Interviewer: What is the target, and where does the binder sit?

Designer: It is a protein containing the N-terminal domain of the replicative helicase inhibitor G39P; our sequence may be just one domain. The binder, a 94-residue minibinder, lays two helices and their connecting loop across a site rich in aromatic side chains. Every structure and outcome we discuss is a computational prediction, not a measurement.

Interviewer: The target sequence is: MNKEDFKRQLGKIQIAYNKKFTQEEARMWFQEFQNISAEEFGKTVDQIIKTNKFTPKIADIKAKISENTYRYYSEDPRKNLYKNLEWGEFVD

The starting binder is: PSVKELAEEAVEALEEAIRSGKSKEEVIKLALKYGEKLRKMLKKEGNPLLEDAEKMIKALELMLRKAEKGKSSFRAPIKAHFAMMKLRDKIASQ

Predicted starting complex, target first:
């Protein structure tokens, strides 16, 4: 995910929670999520905004991405269950 | 222990390492440790799943190299856990 797409998604959190991210805070968040696609990060942010009463921490976003990953590969019968993946497809 | 029992142990150990907050490198290295044990047992008994274990190990080695270079996401240990679950399932269904 590039910085422009990331800042757009971070902006949603700022609006939803009336939170102002400093440049340093935004840099720390980017370091954690830069290897996640903008699509996946954006969907996760939308989920968090719908369910979290308080401003999310990095850990809240990470936990949600992890939950979604487990659901995608182990619970959703309409997706690529882990047992059907080729061995190289496990590489992140 | 049997190869089936070792495969179950491997899956459980990876789950515990993830739940206890081990680093992605620590989890992937643990998966490689169990993968090598499983490969050796499968080889000794002439088990046709030896090829699957070897492919899994190659994938885990690539995952580890990417993690060490900062080119993997924080969900890499989850992917390693699923790979071991796939091998465990194949062993269990023999």
């Amino acid at each position: 995910m590039n910085k422009e797409d990331f800042k757009r998604q971070l902006g949603k959190i700022q609006i939803a929670y009336n939170k102002k991210f400093t440049q340093e805070e935004a840099r720390m968040w980017f370091q954690e999520f830069q290897n996640i696609s903008a699509e996946e990060f954006g969907k996760t942010v939308d989920q968090i905004i719908k369910t979290n009463k308080f401003t999310p921490k990095i850990a809240d976003i990470k936990a949600k991405i992890s939950e979604n990953t487990y659901r995608y590969y182990s619970e959703d019968p309409r997706k690529n269950l882990y047992k059907n993946l080729e061995w190289g497809e496990f590489v992140d | 222990p049997s190869v089936k029992e070792l495969a179950e142990e491997a899956v459980e150990a990876l789950e515990e390492a993830i739940r206890s907050g081990k680093s992605k490198e620590e989890v992937i290295k643990l998966a490689l440790k169990y993968g090598e044990k499983l490969r050796k047992m499968l080889k000794k008994e002439g088990n046709p799943l030896l090829e699957d274990a070897e492919k899994m190990i190659k994938a885990l080695e690539l995952m580890l190299r990417k993690a060490e270079k900062g080119k993997s996401s924080f969900r890499a240990p989850i992917k390693a856990h699923f790979a071991m679950m796939k091998l465990r399932d194949k062993i269990a269904s023999q």

Each step edits the parent sequence, the best design so far, and edits carry forward only if they improve on it. What happens with F74W and R88L?

Designer: The binder's loop residue Phe74 rests against target Phe33, Ile36, Lys62 and Ile65, while its Arg88 grazes target Tyr82. The variant ranks worse. Trp74 keeps Ile36 and Ile65 but trades the others for target Glu40, and Leu88 makes no lasting contact. The larger ring may fit poorly here.

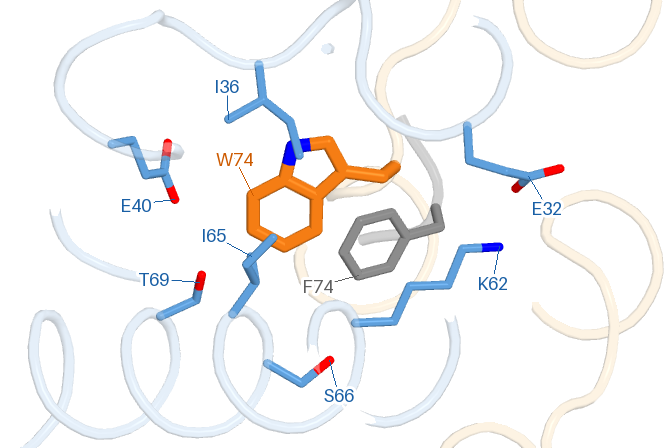
F74W near target Ile36, Glu40 and Ile65, with the old side chain gray, the new one orange and target residues blue. Here and below, any dashes link polar atoms that lie close in one sampled model; some don't hold up in repeat predictions, and the text doesn't count them.

Interviewer: What about D52Y with K86R?

Designer: Both binder residues touch target Trp87. Lys86 also lies against target Tyr82, Lys83 and Phe90 and hydrogen-bonds to the Leu85 backbone. This is expected to be a weaker binder. No reliable pose emerges, so the contacts cannot explain why.

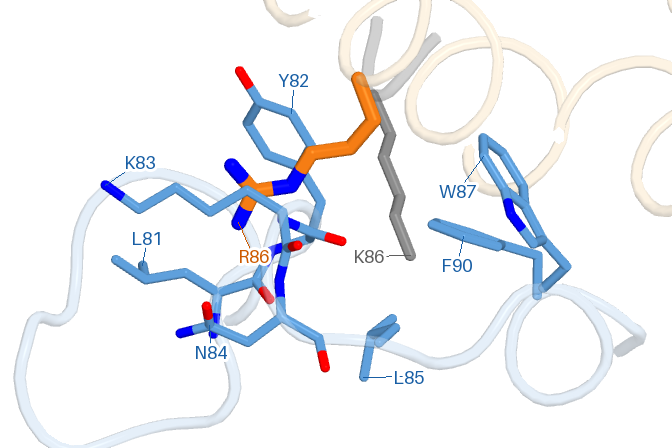
K86R, laid onto the earlier pose, near target Tyr82, Leu85, Trp87 and Phe90.

Interviewer: And M63L with A76I?

Designer: Binder Met63, in helix 3, covers target Phe90 and Val91, and Ala76 brushes target Asp92. The pair ranks worse. Leu63 holds only Val91, perhaps for lack of methionine's reach, and Ile76 finds no steady partner.

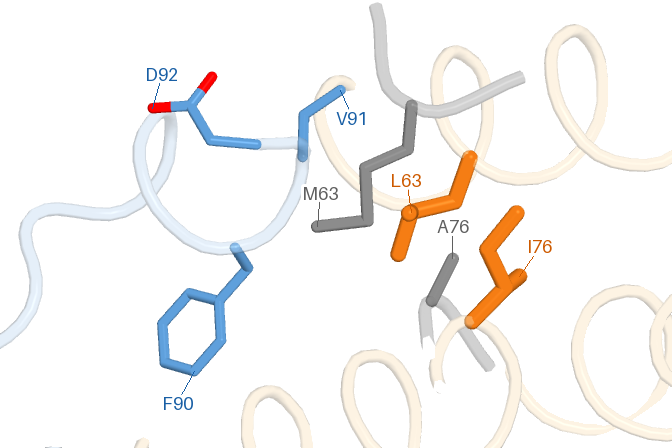
M63L and A76I beside target Phe90, Val91 and Asp92.

Interviewer: How do F74K and H81L fare?

Designer: Binder Phe74 sits in its largely hydrophobic patch, and His81, in helix 4, touches and hydrogen-bonds to target Tyr70. The prediction is a weaker binder. Lys74 only skims target Glu40, Leu81 leaves Tyr70, and binder Arg75 loses its salt bridge to Glu40. A charge probably suits that patch poorly.

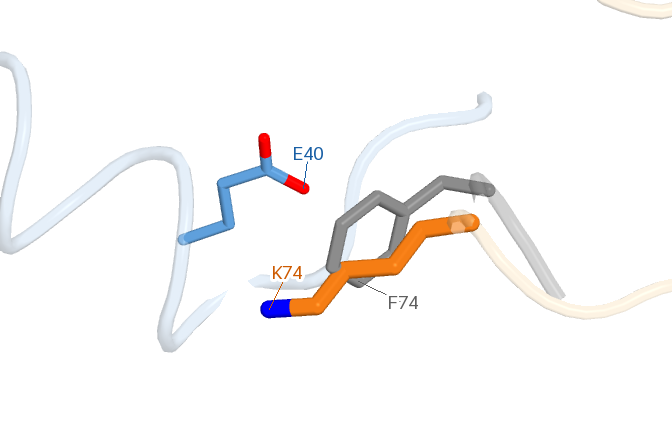
F74K near target Glu40, with the old binder laid onto the new pose.

Interviewer: What do F82I and R88F do?

Designer: Binder Phe82 nestles among target Tyr70, Tyr73, Tyr82 and Phe90, while Arg88 is peripheral. The ranking hardly moves, so neither edit is kept. Ile82 swaps target Tyr82 for Thr69, and Phe88 makes no steady contact. This aromatic pocket apparently does not require an aromatic partner.

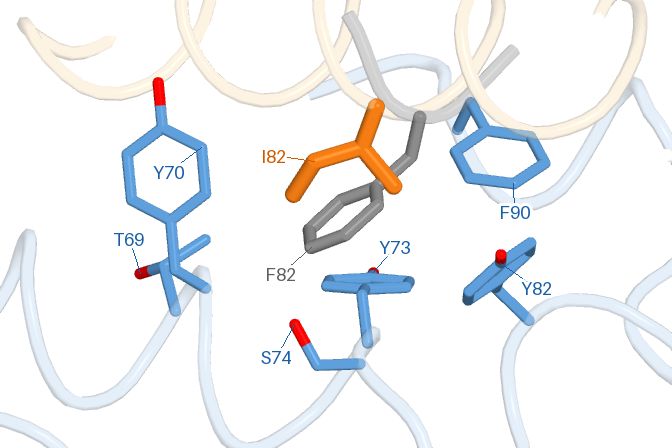
F82I among target Thr69, Tyr70, Tyr73, Tyr82 and Phe90.

Interviewer: And L62W with H81M?

Designer: Binder Leu62 touches target Val91, and His81 has its hydrogen bond to target Tyr70. This step ranks worse. Trp62 and Met81 keep the same neighbors, but the hydrogen bond goes, as does binder Phe74's contact with target Phe33. The added bulk seems to buy nothing.

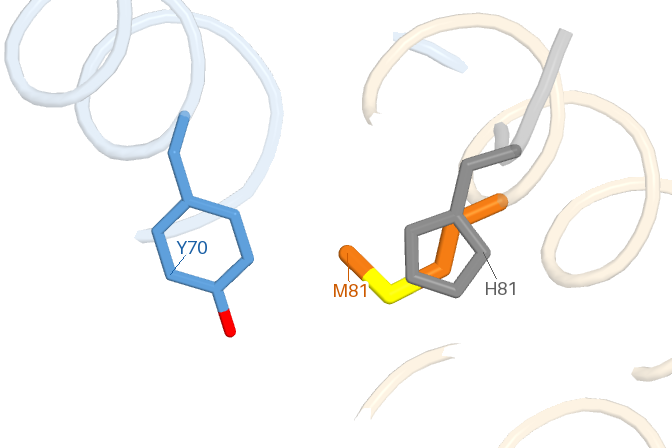
H81M beside target Tyr70.

Interviewer: What comes of I28V and F82L?

Designer: Binder Ile28, in helix 2, has no steady target contact, and Phe82 fills the aromatic pocket. The variant is expected to be a stronger binder and becomes the parent sequence. Leu82 keeps all of phenylalanine's partners, and binder Ile78 and Met85 gain target Thr69 and Tyr70 respectively, although His81 loses its hydrogen bond. Leucine may let the helix settle better, but Val28, still away from the target, could also contribute.

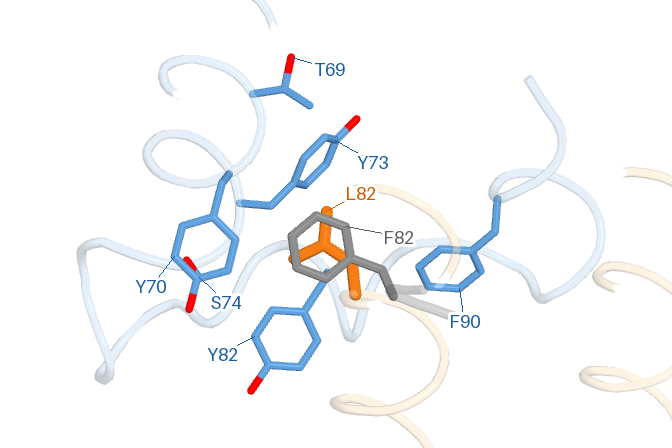
F82L among target Tyr70, Tyr73, Tyr82 and Phe90.

Interviewer: What about I78R and K90I?

Designer: Binder Ile78 lies against target Ser66, Thr69 and Tyr70, and Lys90 touches target Trp87. The result ranks far worse. Arg78 hydrogen-bonds to Ser66 and Ile90 keeps Trp87, but binder Arg75 loses target Ile65 and Thr69, and Leu82 loses Tyr70. A long, charged side chain at 78 may disturb its neighbors.

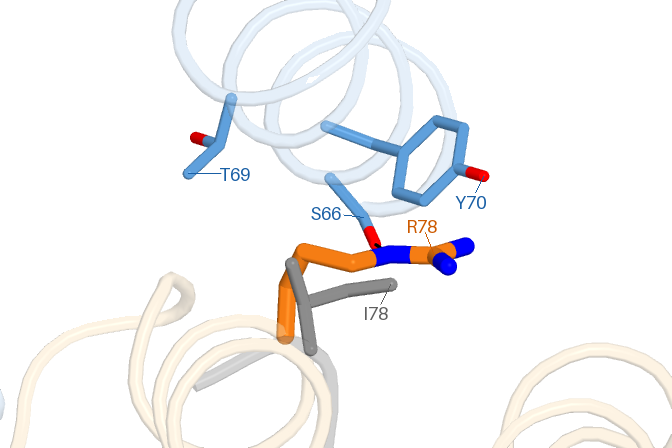
I78R against target Ser66, Thr69 and Tyr70.

Interviewer: And H81V with M85L?

Designer: Binder His81 touches target Tyr70, and Met85 spans target Tyr70 and Tyr82. Predicted binding is about the same, so the parent sequence stays. Val81 hardly reaches Tyr70 and Leu85 keeps only Tyr82. A new hydrogen bond from binder Glu15 to Tyr70 may compensate.

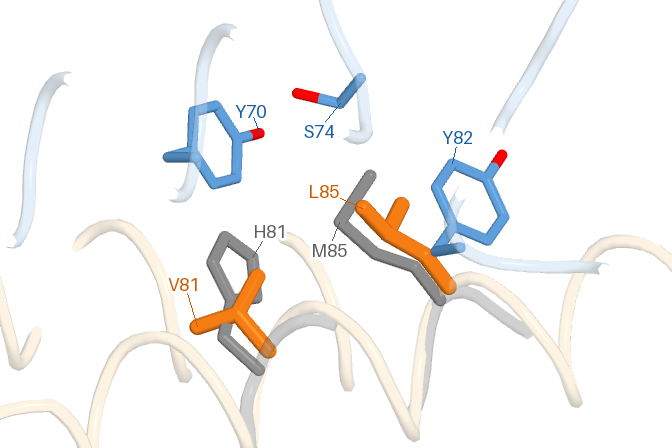
M85L and H81V near target Tyr70 and Tyr82.

Interviewer: How does M63W with K90D turn out?

Designer: Binder Met63 contacts target Phe90 and Val91, and Lys90 leans on target Trp87. A much weaker binder is expected. Trp63 only grazes Val91, Asp90 loses its contact, and binder Asp52 and Leu82 lose Trp87 and Phe90 respectively. Either edit could be loosening the hold on this aromatic stretch.

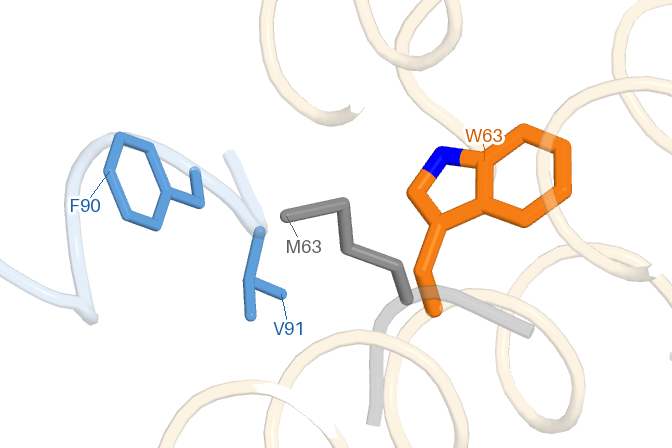
M63W near target Phe90 and Val91.

Interviewer: What about R75H and K86Q?

Designer: Binder Arg75 forms a salt bridge with target Glu40, touches Ile65 and hydrogen-bonds to Thr69. Binder Lys86 lies among target Tyr82, Lys83, Trp87 and Phe90, bonding to the Leu85 backbone. Together the edits rank far worse. His75 hydrogen-bonds to Glu40 and Thr69 without a salt bridge, while Gln86 keeps lysine's partners and adds a backbone bond to Tyr82. Losing positive charge near an acidic surface is a plausible cause.

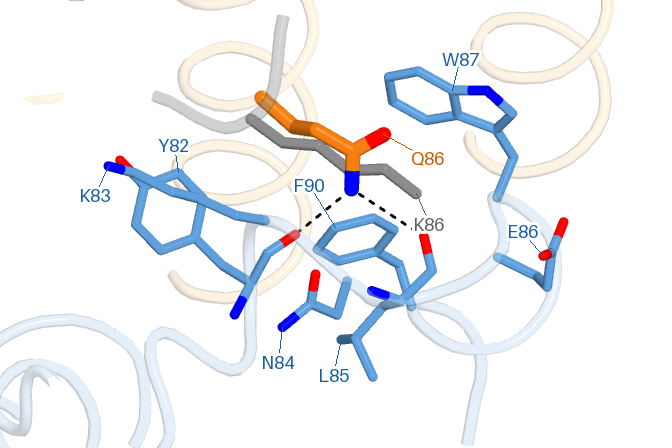
K86Q among target Tyr82, Lys83, Leu85, Trp87 and Phe90.

Interviewer: And F74A with I78V?

Designer: Binder Phe74 occupies the patch around target Phe33 and Ile65, and Ile78 meets target Ser66, Thr69 and Tyr70. This ranks better, and both edits join the parent sequence. Ala74 still touches Phe33 and Ile65, and Val78 keeps all of isoleucine's partners. Binder Gly70 and Ser72 gain backbone hydrogen bonds to target Asn35, though Met63 loses target Phe90. Smaller side chains may let the loop draw closer, but neither edit can be credited alone.

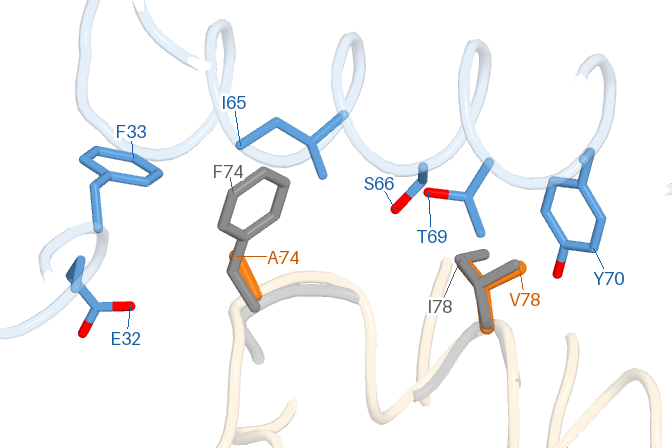
F74A and I78V near target Phe33, Ile65, Ser66, Thr69 and Tyr70, with the old binder laid onto the new pose.

Interviewer: What happens with M56Q and K79E?

Designer: Binder Met56 rests on target Trp87. Binder Lys79 lies against target Tyr73, Phe90 and Asp92, hydrogen-bonding to the tyrosine and forming a salt bridge with the aspartate. The variant is expected to be a far weaker binder. There is no dependable pose, so I can only suggest that Glu79 repels Asp92, or that polar Gln56 covers Trp87 poorly.

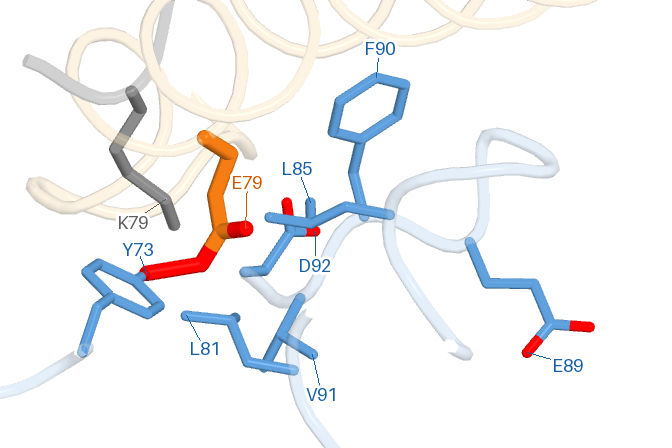
K79E near target Tyr73, Glu89, Phe90 and Asp92.

Interviewer: And S72P with R75A?

Designer: The backbone of binder Ser72 hydrogen-bonds to target Asn35, and Arg75 now forms salt bridges with target Glu40 and Asp92. The ranking is much worse. Pro72 scarcely meets Asn35, and Ala75 loses the salt bridges. As with histidine, removing the charge at 75 may be costly, though proline also constrains the loop.

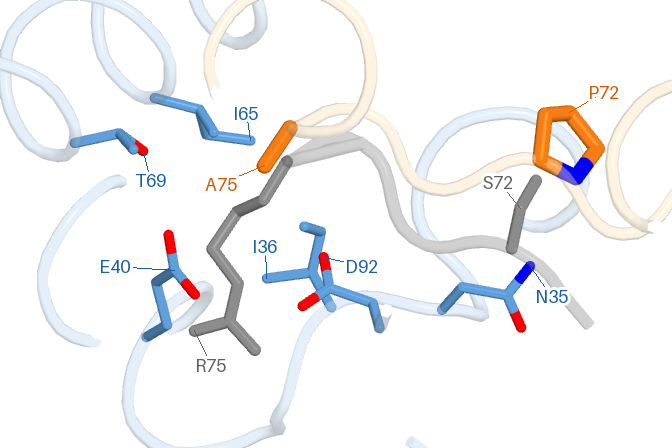
R75A and S72P near target Asn35, Glu40 and Asp92.

Interviewer: What do K24P and K71E do?

Designer: Binder Lys24 brushes target Gln31 and Glu32, and Lys71 brushes target Asn35. The design ranks about level with the parent sequence and is not kept. Pro24 has no steady contact and Glu71 still only skims Asn35, so both side chains probably matter little to the interface.

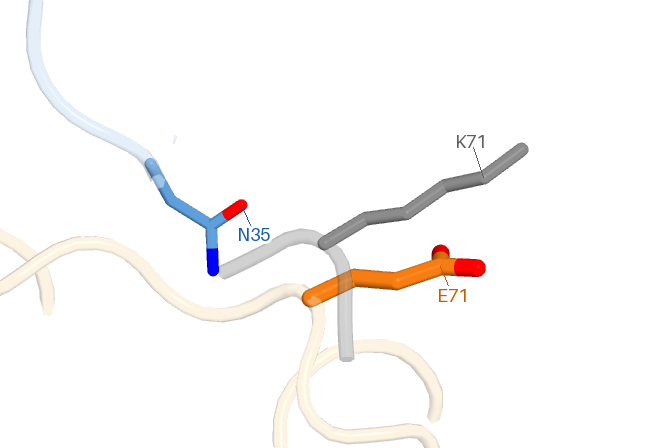
K71E beside target Asn35.

Interviewer: How about S73T and L82W?

Designer: Binder Ser73 touches target Asn35 and hydrogen-bonds to Asp92, while Leu82 sits in the aromatic pocket. Predicted binding is far weaker. The pose shifts: Trp82 leaves target Tyr70 and Tyr73 for Asp76 and Arg78, and although Thr73 keeps Asp92, the loop's backbone bonds to Asn35 vanish. Tryptophan is probably too large for the pocket.

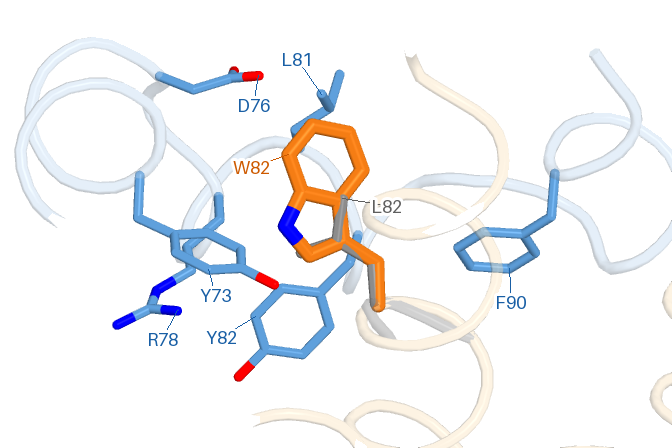
L82W near target Asp76, Arg78, Tyr82 and Phe90, with the old binder laid onto the new pose.

Interviewer: And K79M with D89R?

Designer: Binder Lys79 has its contacts with target Tyr73, Phe90 and Asp92. Binder Asp89 hydrogen-bonds to target Tyr82 and forms a salt bridge with Lys83. The pair ranks better and enters the parent sequence. Met79 keeps lysine's neighbors without the polar bonds, and Arg89 lies against Lys83 despite their like charges. Methionine may suit the aromatic rings better, or the target may welcome one fewer acidic binder residue; the contacts alone do not explain the gain.

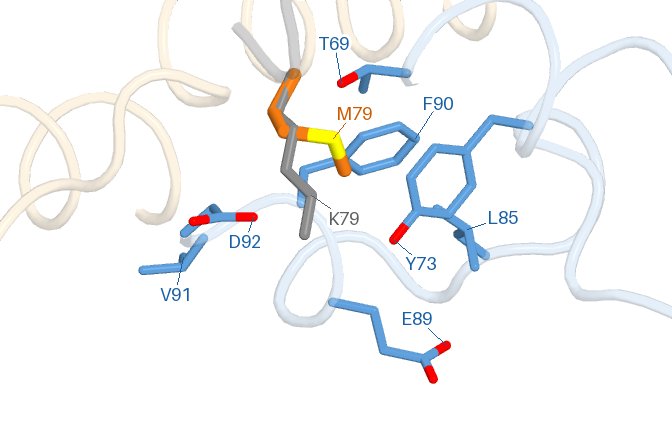
K79M against target Tyr73, Phe90 and Asp92.

Interviewer: What about K55M and A74L?

Designer: Binder Lys55 touches target Trp87, and Ala74 touches target Phe33 and Ile65. This is expected to be a weaker binder. Met55 keeps Trp87, Leu74 trades Ile65 for Ile36, and binder Ser73 loses target Asn35. Extra bulk at 74 may displace the loop.

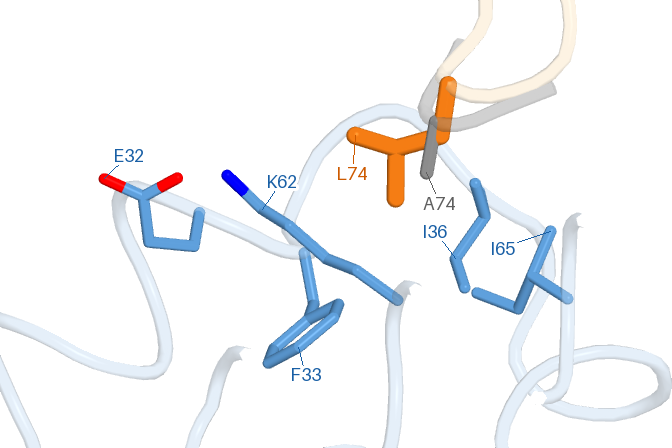
A74L near target Phe33, Ile36 and Ile65.

Interviewer: And L62K with L82F?

Designer: Binder Leu62 meets target Val91, and Leu82 meets target Tyr70, Tyr73, Tyr82 and Phe90. The variant ranks worse. Lys62 still touches Val91, and Phe82 keeps every partner while adding target Thr69, so lost contacts are not the explanation. The result fits a preference for leucine at 82, but a charge beside Val91 could also be responsible.

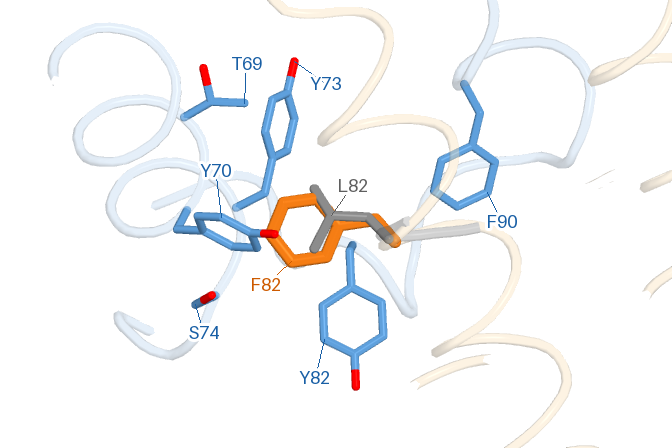
L82F among target Thr69, Tyr70, Tyr73, Tyr82 and Phe90.

Interviewer: Which design is best overall?

Designer: The one carrying I28V, F74A, I78V, K79M, F82L and D89R. It ranks far better than the start, and its predicted interface is confident.

Its sequence is: PSVKELAEEAVEALEEAIRSGKSKEEVVKLALKYGEKLRKMLKKEGNPLLEDAEKMIKALELMLRKAEKGKSSARAPVMAHLAMMKLRRKIASQ

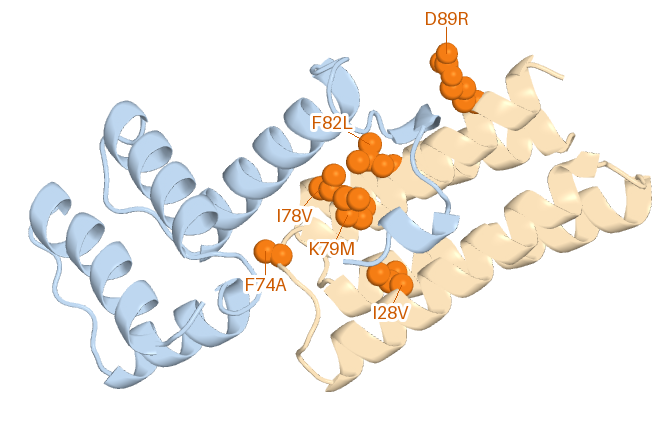
The final complex, with the target pale blue, the binder pale orange and side chains that differ from the start as orange spheres.

Interviewer: So what does this target want from a binder?

Designer: Since the edits come in pairs, each single-position preference is an inference. The predictions favor modestly sized hydrophobic side chains along binder helix 4: valine at 78 against target Ser66, Thr69 and Tyr70, methionine at 79 against Tyr73 and Phe90, and leucine at 82 in the aromatic pocket. They favor a small residue at binder 74, with the loop backbone bonding to target Asn35.

They also favor keeping binder Arg75 between target Glu40 and Asp92, and Lys86 beside target Trp87 and Phe90. In helix 3, binder Asp52, Lys55 and Met56 cover target Trp87, while Leu62 and Met63 cover Val91. Binder positions 24, 71 and 88 look tolerant.

The predictions argue against tryptophan at binder 62, 63, 74 or 82, arginine at 78, acidic residues at 79 or 90, and giving up the positive charge at 75.